Biochemist: The target is a bacterial RNA methyltransferase: MAYNEFLTDRVSQFFLEKNVSFKIEKMMGGLCFMVDGKMCVGIVRDEIMARIDPDIYTASLLKPGCKEMNFTGRPIKGFVFLTDEATDLDVHLHYWLQLALDFNPKAKASKKRKKR

The starting antibody Fv, numbered sequentially along each chain, is: VH: QVQLVESGGGVVRPGRSLRLSCAASGFTFSKHDMNWVRQAPGKGLEWVAYITNDGSYKSYRDSVKGRFTISRDDSKNTLYLQMNSLRTEDTAVYYCARQWEESEDSSRNLLWLEVWGLGTTVTVSS VL: DIVMTQSPLSLSVTPGEPASISCRSSQSLLLFDLGTFLDWYLQKPGHSPQLLIYLASNRASGVPDRFSGSGSGTEYTLKISRVEAEDVGVYYCMQTSKKPRTFGQGTKLEIK

Predicted structure:
């Protein structure tokens, strides 16, 4: 498996404590925590991918352990990778998880991929 | 009509430099990410480099990193590829390609190459 | 790097007959819930490439409906329901799910 199981447990525990319904989906790169049918956070090796509000994206990149998601070779606004500097302490991890949960109701499902 | 026209190719010796240009017309150039793709004689397509619509992010295939620089000048509707320290394996037809417009969907990247230029030929030989 | 493997590398088809080209990736091209980042291009003899299919199954503007794409995960297929003379050329799949962006080696389609 290409993901840290301890991080998976920590994220799962956070969602459970917040009474959030989620589904974990295995993907070739890690795990995705799906909330309301939309990706909320993912785990790839020892990092967390979080889907946050694009409006706070630029400011969030200035925080310790937060970096652009450029998996495809192009940064995706609103998607960040979080290193152990951002996730080692529960207070820091929970900060990022809460940002992802706060954005999730606004997130758009993949069906909006029509050519424009 | 939407059009991309490359220029600046030629025959040069290894170690020399060339600058390719791609003139864009018929669309709002500044809204689109742009790519360079090359094709060696008798071979398939190979991605070379990428630049975002605002020029803030650039990406290269490993074999050209440090030697090639992609850039754009939106006031001239022109994409560039500066090719330094050319090698014989850089011999190819070079295409510029327009990526789909992504300015209105900040949470998605739409990465296919919708419009391609005519190509310009670079030959590196001694 | 994600390796893209096309088969066959060459095919010869009688006009009016179907053709099928397959593309296999060394890892899944599904990027979370963002989509399946597999595109198809045709390069006609003497021309630059042109987009046929994007995101595995969507026809690009102006592409005849005899072209269709399908597949998921690591297996993708481009089908031409009835080959016409204008379909001659080299077909390429390309993935954009993970840098560097990579193409298959190409499939040359000829008319008998």
């Amino acid at each position: 498996m290409a993901y840290n199981e301890f991080l998976t447990d920590r994220v799962s525990q956070f969602f459970l404590e917040k009474n959030v319904s989620f589904k974990i989906e295995k993907m070739m790169g890690g795990l995705c925590f799906m909330v309301d049918g939309k990706m909320c956070v993912g785990i790839v090796r020892d990092e967390i991918m979080a889907r946050i509000d694009p409006d706070i994206y630029t400011a969030s990149l200035l925080k310790p352990g937060c970096k652009e998601m450029n998996f495809t070779g192009r940064p995706i606004k609103g998607f960040v990778f979080l290193t152990d500097e951002a996730t080692d302490l529960d207070v820091h991890l929970h900060y990022w998880l809460q940002l992802a949960l706060d954005f999730n109701p606004k997130a758009k499902a993949s069906k909006k991929r029509k050519k424009r | 009509q939407v059009q991309l026209v490359e220029s600046g190719g030629g025959v040069v010796r290894p170690g020399r430099s060339l600058r390719l240009s791609c003139a864009a017309s018929g669309f709002t150039f500044s809204k689109h990410d742009m790519n360079w793709v090359r094709q060696a004689p008798g071979k398939g397509l190979e991605w070379v480099a990428y630049i975002t619509n605002d020029g803030s992010y650039k990406s290269y295939r490993d074999s050209v990193k440090g030697r090639f620089t992609i850039s754009r000048d939106d006031s001239k509707n022109t994409l560039y590829l500066q090719m330094n320290s050319l090698r014989t394996e850089d011999t190819a037809v070079y295409y510029c390609a327009r990526q789909w417009e992504e300015s209105e969907d900040s949470s998605r990247n739409l990465l296919w190459l919708e419009v391609w230029g005519l190509g310009t030929t670079v030959t590196v030989s001694s | 790097d994600i390796v893209m493997t096309q088969s066959p590398l060459s095919l010869s088809v009688t006009p009016g007959e179907p053709a099928s080209i397959s593309c296999r990736s060394s890892q899944s091209l599904l990027l979370f819930d963002l989509g399946t980042f597999l595109d198809w291009y045709l390069q006609k003899p003497g021309h630059s490439p042109q987009l046929l299919i994007y995101l595995a199954s969507n026809r690009a503007s102006g592409v005849p409906d005899r072209f269709s794409g399908s597949g998921s995960g690591t297996e993708y297929t481009l089908k031409i329901s009835r080959v016409e003379a204008e379909d001659v050329g080299v077909y390429y799949c390309m993935q954009t799910s993970k840098k560097p962006r990579t193409f298959g080696q190409g499939t040359k389609l000829e008319i008998k």

Structural biologist: All the structures and effects on binding here are computed predictions, plausible perhaps, but not measured.

Biochemist: The first trial is heavy Ser107Glu, in CDR-H3, where serine grazes target Arg51, Ile76, Lys77 and Phe79. What is the consequence for binding?

Structural biologist: Essentially unaltered binding is predicted, so the start remains our baseline, the best design so far. Glutamate also only skims the surface, forming no salt bridge with target Lys77.

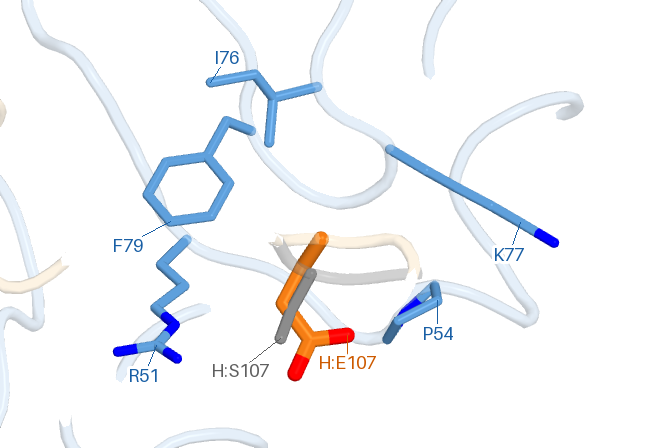
Heavy Ser107Glu is shown with the old side chain gray, the new one orange, and target Arg51, Pro54, Ile76, Lys77 and Phe79 blue. Throughout, dashed lines are the polar contacts of just the one model drawn; the discussion ignores those that don't recur across predictions.

Biochemist: Heavy Tyr50, in CDR-H2, lies against target Arg74 and hydrogen-bonds to it. Does Tyr50Asp reduce affinity?

Structural biologist: Yes, predicted affinity decreases, so tyrosine stays. The variant cannot be placed reliably, but a short carboxylate probably cannot fill the ring's space, however suitable its charge looks.

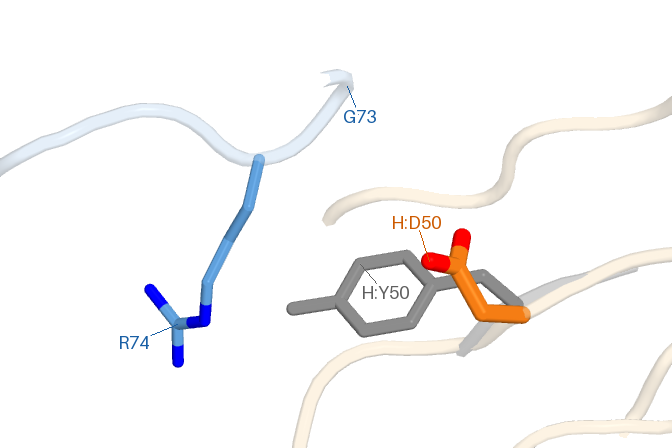
Heavy Tyr50Asp is laid onto the earlier design's pose beside target Gly73 and Arg74.

Biochemist: Heavy Arg108, in CDR-H3, brushes target Ile76, Ala109 and Ser110. Is Arg108Ser a stronger or weaker binder than the baseline?

Structural biologist: Neither; it is modelled as equivalent and is not kept. Serine makes no lasting contact, and some light-chain packing shifts. The arginine apparently contributes little in this design.

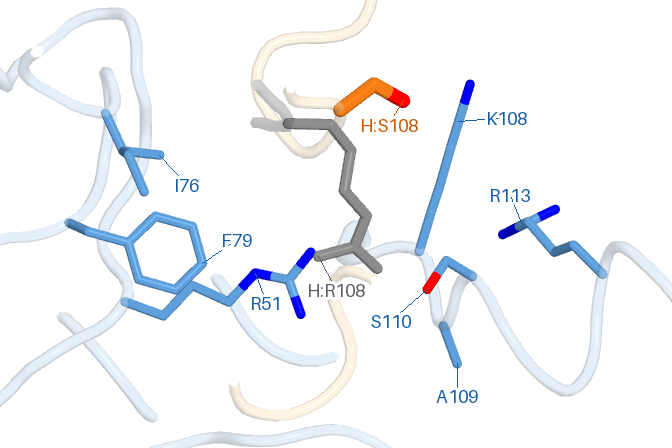
Heavy Arg108Ser appears with target residues including Ile76, Ala109 and Ser110.

Biochemist: In the same loop, heavy Trp100 rests against target Lys115 and Arg116. How would Trp100Gln change the interaction?

Structural biologist: No real change is expected, and the baseline stands. Glutamine loses that packing, but these target residues end the chain and may be too mobile to offer much grip.

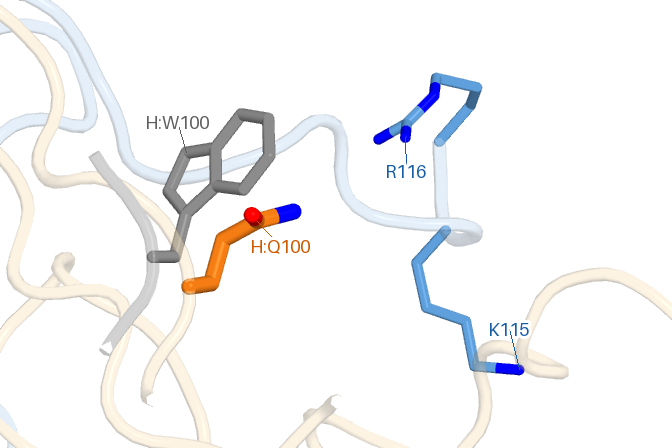
Heavy Trp100Gln is shown with target Lys115 and Arg116.

Biochemist: Light Gly35, in CDR-L1, has no consistent target contact. Could Gly35Ala boost binding?

Structural biologist: No, it is predicted to reduce binding, so glycine stays. There is no dependable pose to explain why. The loop may need a backbone shape or tight space that only glycine suits.

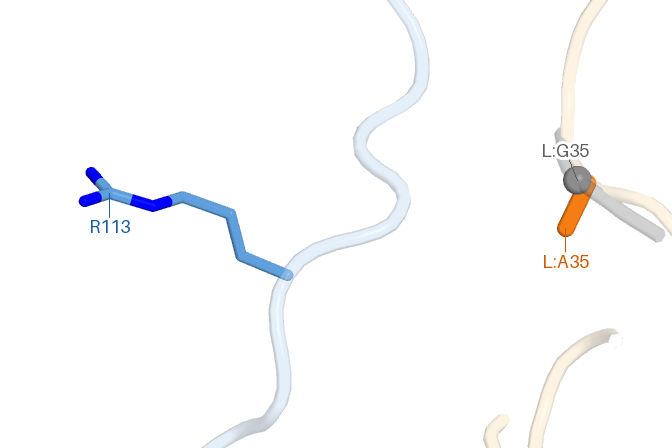
Light Gly35Ala is shown with target Arg113.

Biochemist: Next come light Phe32Ile and Asp33Glu together, also in CDR-L1. The phenylalanine contacts target Cys32 and Met49. The aspartate touches target Met39, hydrogen-bonds to its backbone and forms a salt bridge with target Arg51. What is the net effect?

Structural biologist: Reduced binding is predicted, and neither edit is kept. The variant's placement is uncertain. Losing the flat ring could spoil packing, and a longer acid could misalign the polar contacts, but the effects cannot be separated.

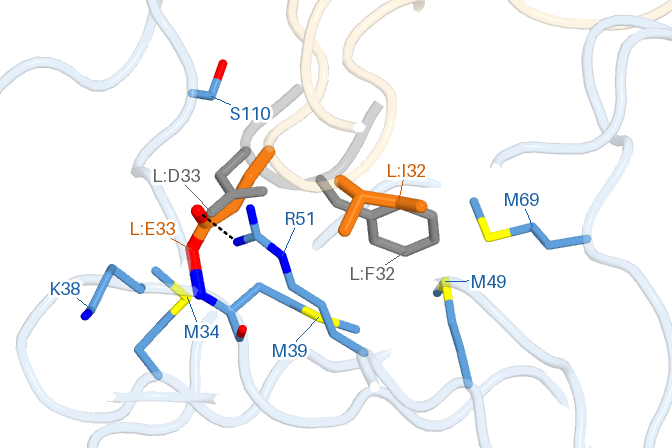
Light Phe32Ile and Asp33Glu appear with target residues including Met39, Met49 and Arg51.

Biochemist: Light Ser97, in CDR-L3, just reaches target Phe71 and Thr72. Does Ser97Leu lower affinity?

Structural biologist: No, predicted affinity rises greatly, making this the baseline. Leucine still only grazes those residues, so its direct contacts don't explain the gain. It may support neighbouring loops: light Phe32 gains packing with target Met28 and Met39, and heavy Tyr50 with target Gly73, although light Asp33 loses its packing with Met39.

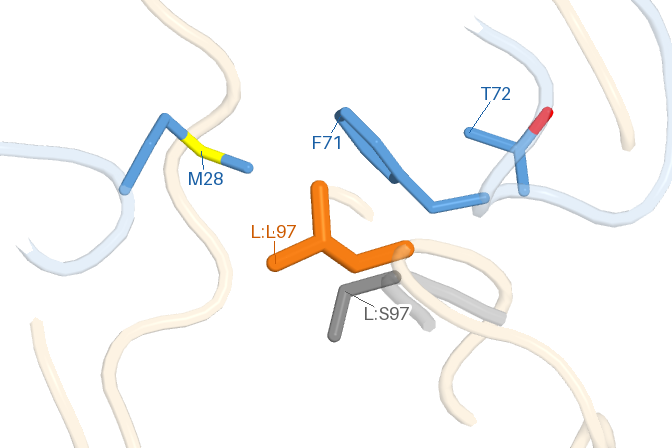
Light Ser97Leu is shown with target Met28, Phe71 and Thr72.

Biochemist: Nearby, light Lys99 shares a backbone hydrogen bond with target Phe71 and touches Gly73. Is Lys99Ile stronger or weaker?

Structural biologist: Stronger, by prediction, and it joins the baseline. Isoleucine keeps both contacts and adds packing against target Thr72, whose backbone gains a hydrogen bond from light Arg101. A beta-branched, nonpolar side chain may steady this backbone pairing.

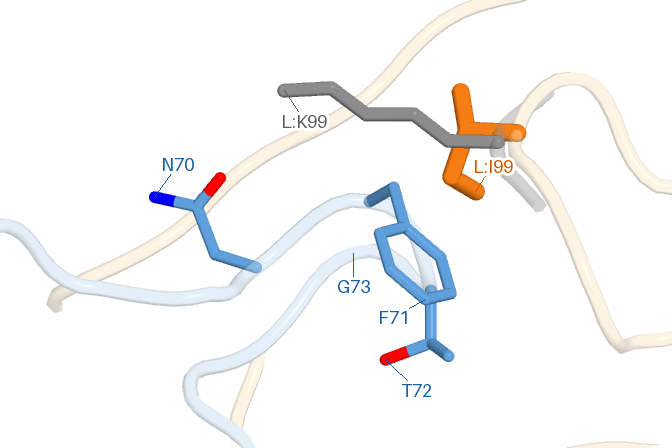
Light Lys99Ile is shown with target Asn70, Phe71, Thr72 and Gly73.

Biochemist: Heavy Thr52, in CDR-H2, sits against target Arg74, while light Leu97 skims target Met28, Phe71 and Thr72. How would heavy Thr52Gln with light Leu97Val change the interaction?

Structural biologist: They are predicted to weaken it greatly, so both are dropped. Glutamine leaves Arg74 and merely brushes target Pro75, while valine settles against Met28. Heavy Tyr57 gains packing but loses a hydrogen bond to target Glu68, and heavy Leu111 loses its packing with Thr72. Either the longer glutamine or the shorter valine could be unsettling the fit.

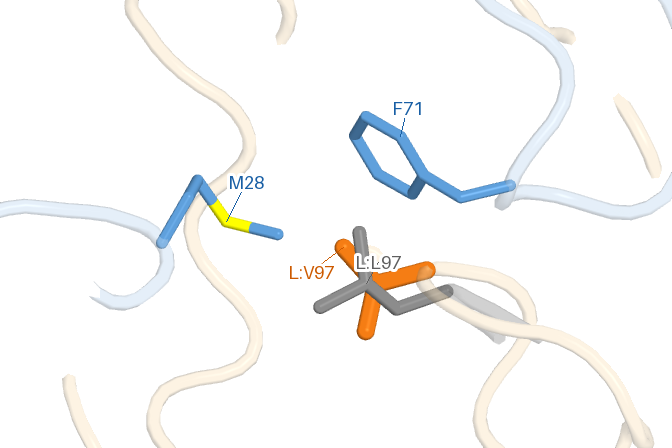
Light Leu97Val is shown with target Met28 and Phe71.

Biochemist: In CDR-H3, heavy Ser106 contacts target Pro54, and heavy Asn109 currently has no stable partner. Could Ser106Gly with Asn109Pro boost binding?

Structural biologist: Yes, modelled binding improves, and both enter the baseline. Glycine makes a backbone-to-backbone hydrogen bond with target Lys77, and proline rests on target Ile76. Glycine may let the loop turn while proline stiffens it, though neither can be credited alone.

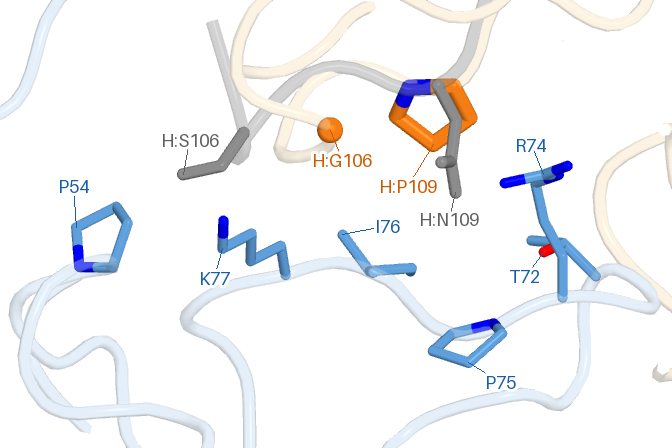
Heavy Ser106Gly and Asn109Pro appear with target residues including Pro54, Ile76 and Lys77.

Biochemist: Light Leu97 now grazes target Phe71 and Thr72. How would you summarise Leu97Ile?

Structural biologist: Predicted binding is about the same, so leucine stays. Isoleucine brushes those residues and target Met28. Nonpolar bulk seems to matter more here than exact shape.

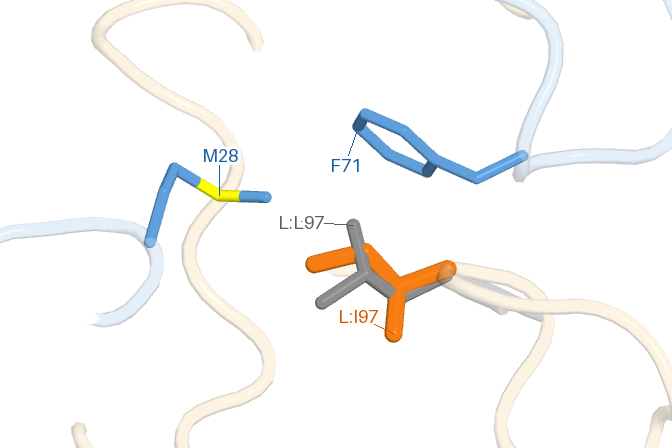
Light Leu97Ile is shown with target Met28 and Phe71.

Biochemist: Heavy Asp33, in CDR-H1, forms a salt bridge with target Arg74. Does Asp33Gln reduce affinity?

Structural biologist: Yes, computed affinity falls, and aspartate is retained. Neutral glutamine hardly engages the arginine, suggesting that the charge pairing matters.

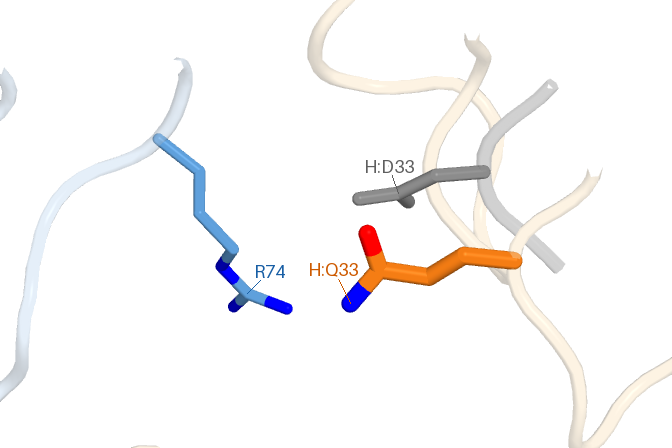
Heavy Asp33Gln is shown with target Arg74.

Biochemist: Heavy Trp100 now leans on target Arg116. Is Trp100Pro stronger or weaker than the baseline?

Structural biologist: Neither; it is expected to bind equivalently and is not adopted. Proline has no persistent contact, and heavy Asn53 loses its hydrogen bond to target Arg74. As with glutamine here, packing against the target's tail looks dispensable.

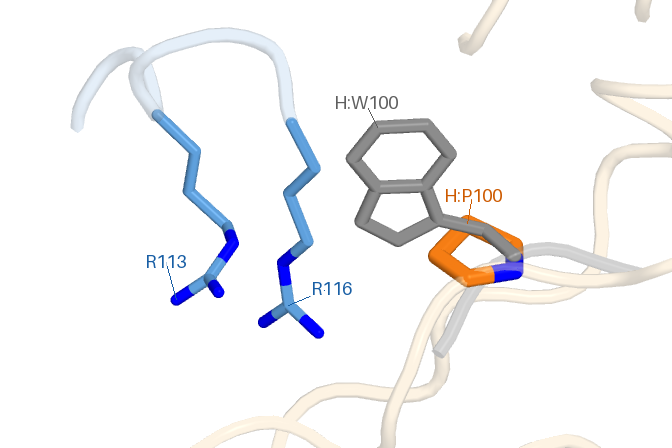
Heavy Trp100Pro is shown with target Arg113 and Arg116.

Biochemist: Heavy Tyr50 now touches target Gly73 and hydrogen-bonds to Arg74. How would Tyr50Phe change the interaction?

Structural biologist: Its predicted strength hardly changes, and tyrosine stays. Phenylalanine keeps the packing without the hydrogen bond. Taken with the aspartate trial, this suggests the ring matters more than the hydroxyl.

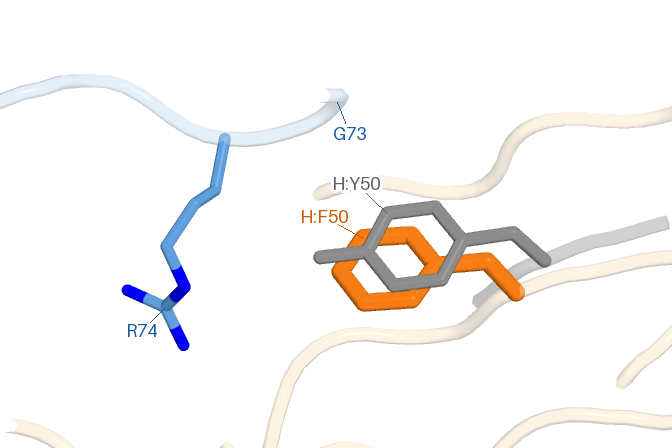
Heavy Tyr50Phe is shown with target Gly73 and Arg74.

Biochemist: Heavy Ser107 skims target Ile76, Lys77 and Phe79, and light Asn58, in CDR-L2, just reaches target Lys112 and Arg113. Could heavy Ser107Thr with light Asn58Asp boost binding?

Structural biologist: No, modelled binding stays level, and neither is kept. Threonine fits against target Pro54 and Lys77, while aspartate finds no lasting partner. Both positions may be tolerant, or their effects may cancel.

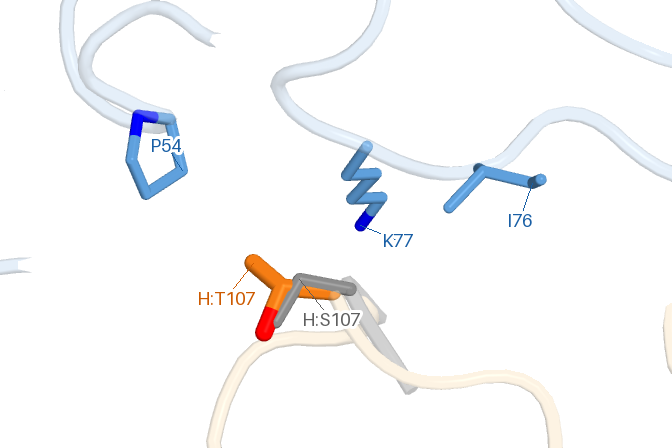
Heavy Ser107Thr is shown with target Pro54, Ile76 and Lys77.

Biochemist: Heavy Arg108 now hydrogen-bonds to the backbone of target Lys111. Light Phe32 nestles among target Met28, Cys32, Met39, Met49, Met69 and Phe79. What follows from heavy Arg108Thr with light Phe32Val?

Structural biologist: Reduced binding is predicted, so the baseline holds. Threonine loses the hydrogen bond, and valine retains only Met39. Valine probably underfills this hydrophobic pocket, although losing the arginine may also contribute.

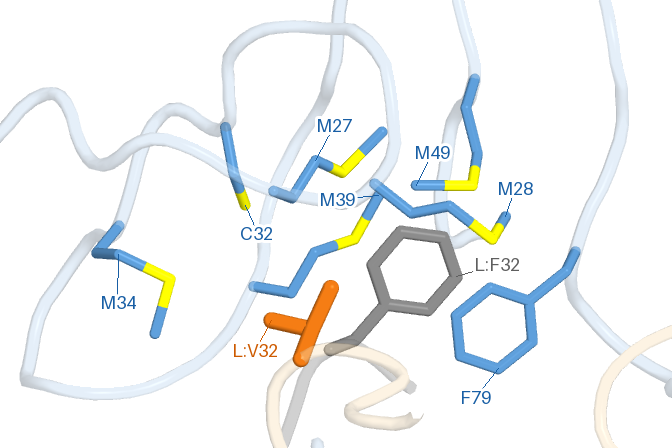
Light Phe32Val appears with target residues including Met28, Cys32, Met39, Met49 and Phe79.

Biochemist: Light Tyr54, in the framework, makes glancing contact with target Arg113. Does Tyr54Glu reduce affinity?

Structural biologist: No, predicted affinity seems steady, and tyrosine remains. Glutamate's contact is equally marginal, with no salt bridge, perhaps because that arginine is exposed and mobile.

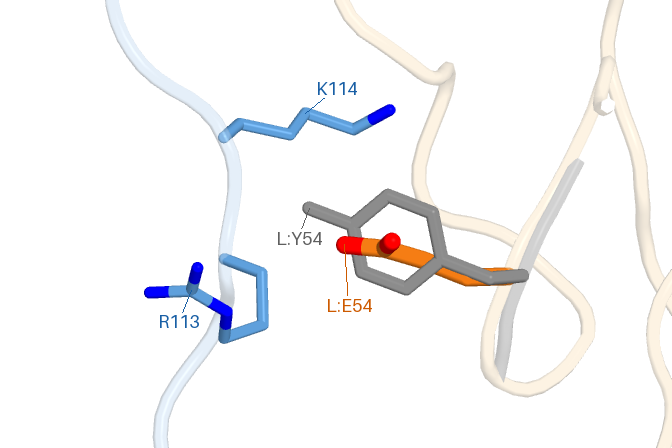
Light Tyr54Glu is shown with target Arg113 and Lys114.

Biochemist: Which design ranks best overall?

Structural biologist: The one carrying light Ser97Leu and Lys99Ile with heavy Ser106Gly and Asn109Pro. It is predicted to bind far better than the start, with a confidently modelled interface.

Its sequence is: VH: QVQLVESGGGVVRPGRSLRLSCAASGFTFSKHDMNWVRQAPGKGLEWVAYITNDGSYKSYRDSVKGRFTISRDDSKNTLYLQMNSLRTEDTAVYYCARQWEESEDGSRPLLWLEVWGLGTTVTVSS VL: DIVMTQSPLSLSVTPGEPASISCRSSQSLLLFDLGTFLDWYLQKPGHSPQLLIYLASNRASGVPDRFSGSGSGTEYTLKISRVEAEDVGVYYCMQTLKIPRTFGQGTKLEIK

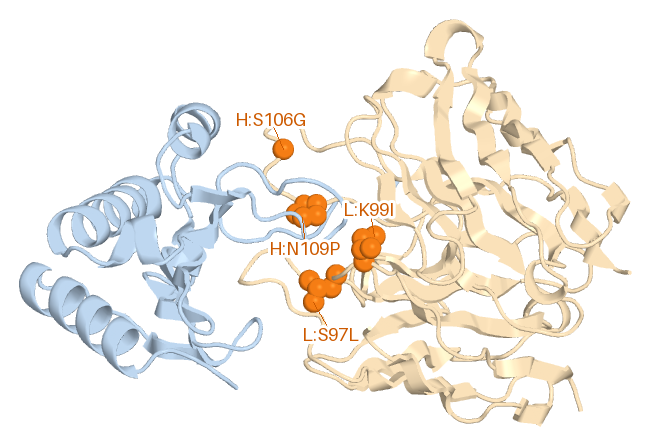
The whole final complex shows the target in pale blue and the binder in pale orange, with side chains that differ from the start as orange spheres.

Biochemist: What does this target want from a binder?

Structural biologist: The predictions favor engaging two regions. At the target's methionine-rich pocket, they favor a large aromatic at light 32, with aspartate at light 33 pairing with target Arg51, though those positions change only in paired edits.

Along the target loop from Phe71 to Lys77, they favor leucine or isoleucine at light 97 and isoleucine at light 99, with its backbone bond to Phe71. Around target Arg74, they favor a negative charge at heavy 33 and an aromatic ring at heavy 50. Glycine at heavy 106 and proline at heavy 109 together add contacts with target Lys77 and Ile76.

They argue against neutralising heavy Asp33, swapping the heavy Tyr50 ring for a short acid, enlarging light Gly35 or combining heavy Thr52Gln with light Leu97Val, and probably against shrinking light Phe32. Adding acids near peripheral target lysines and arginines brings no predicted gain.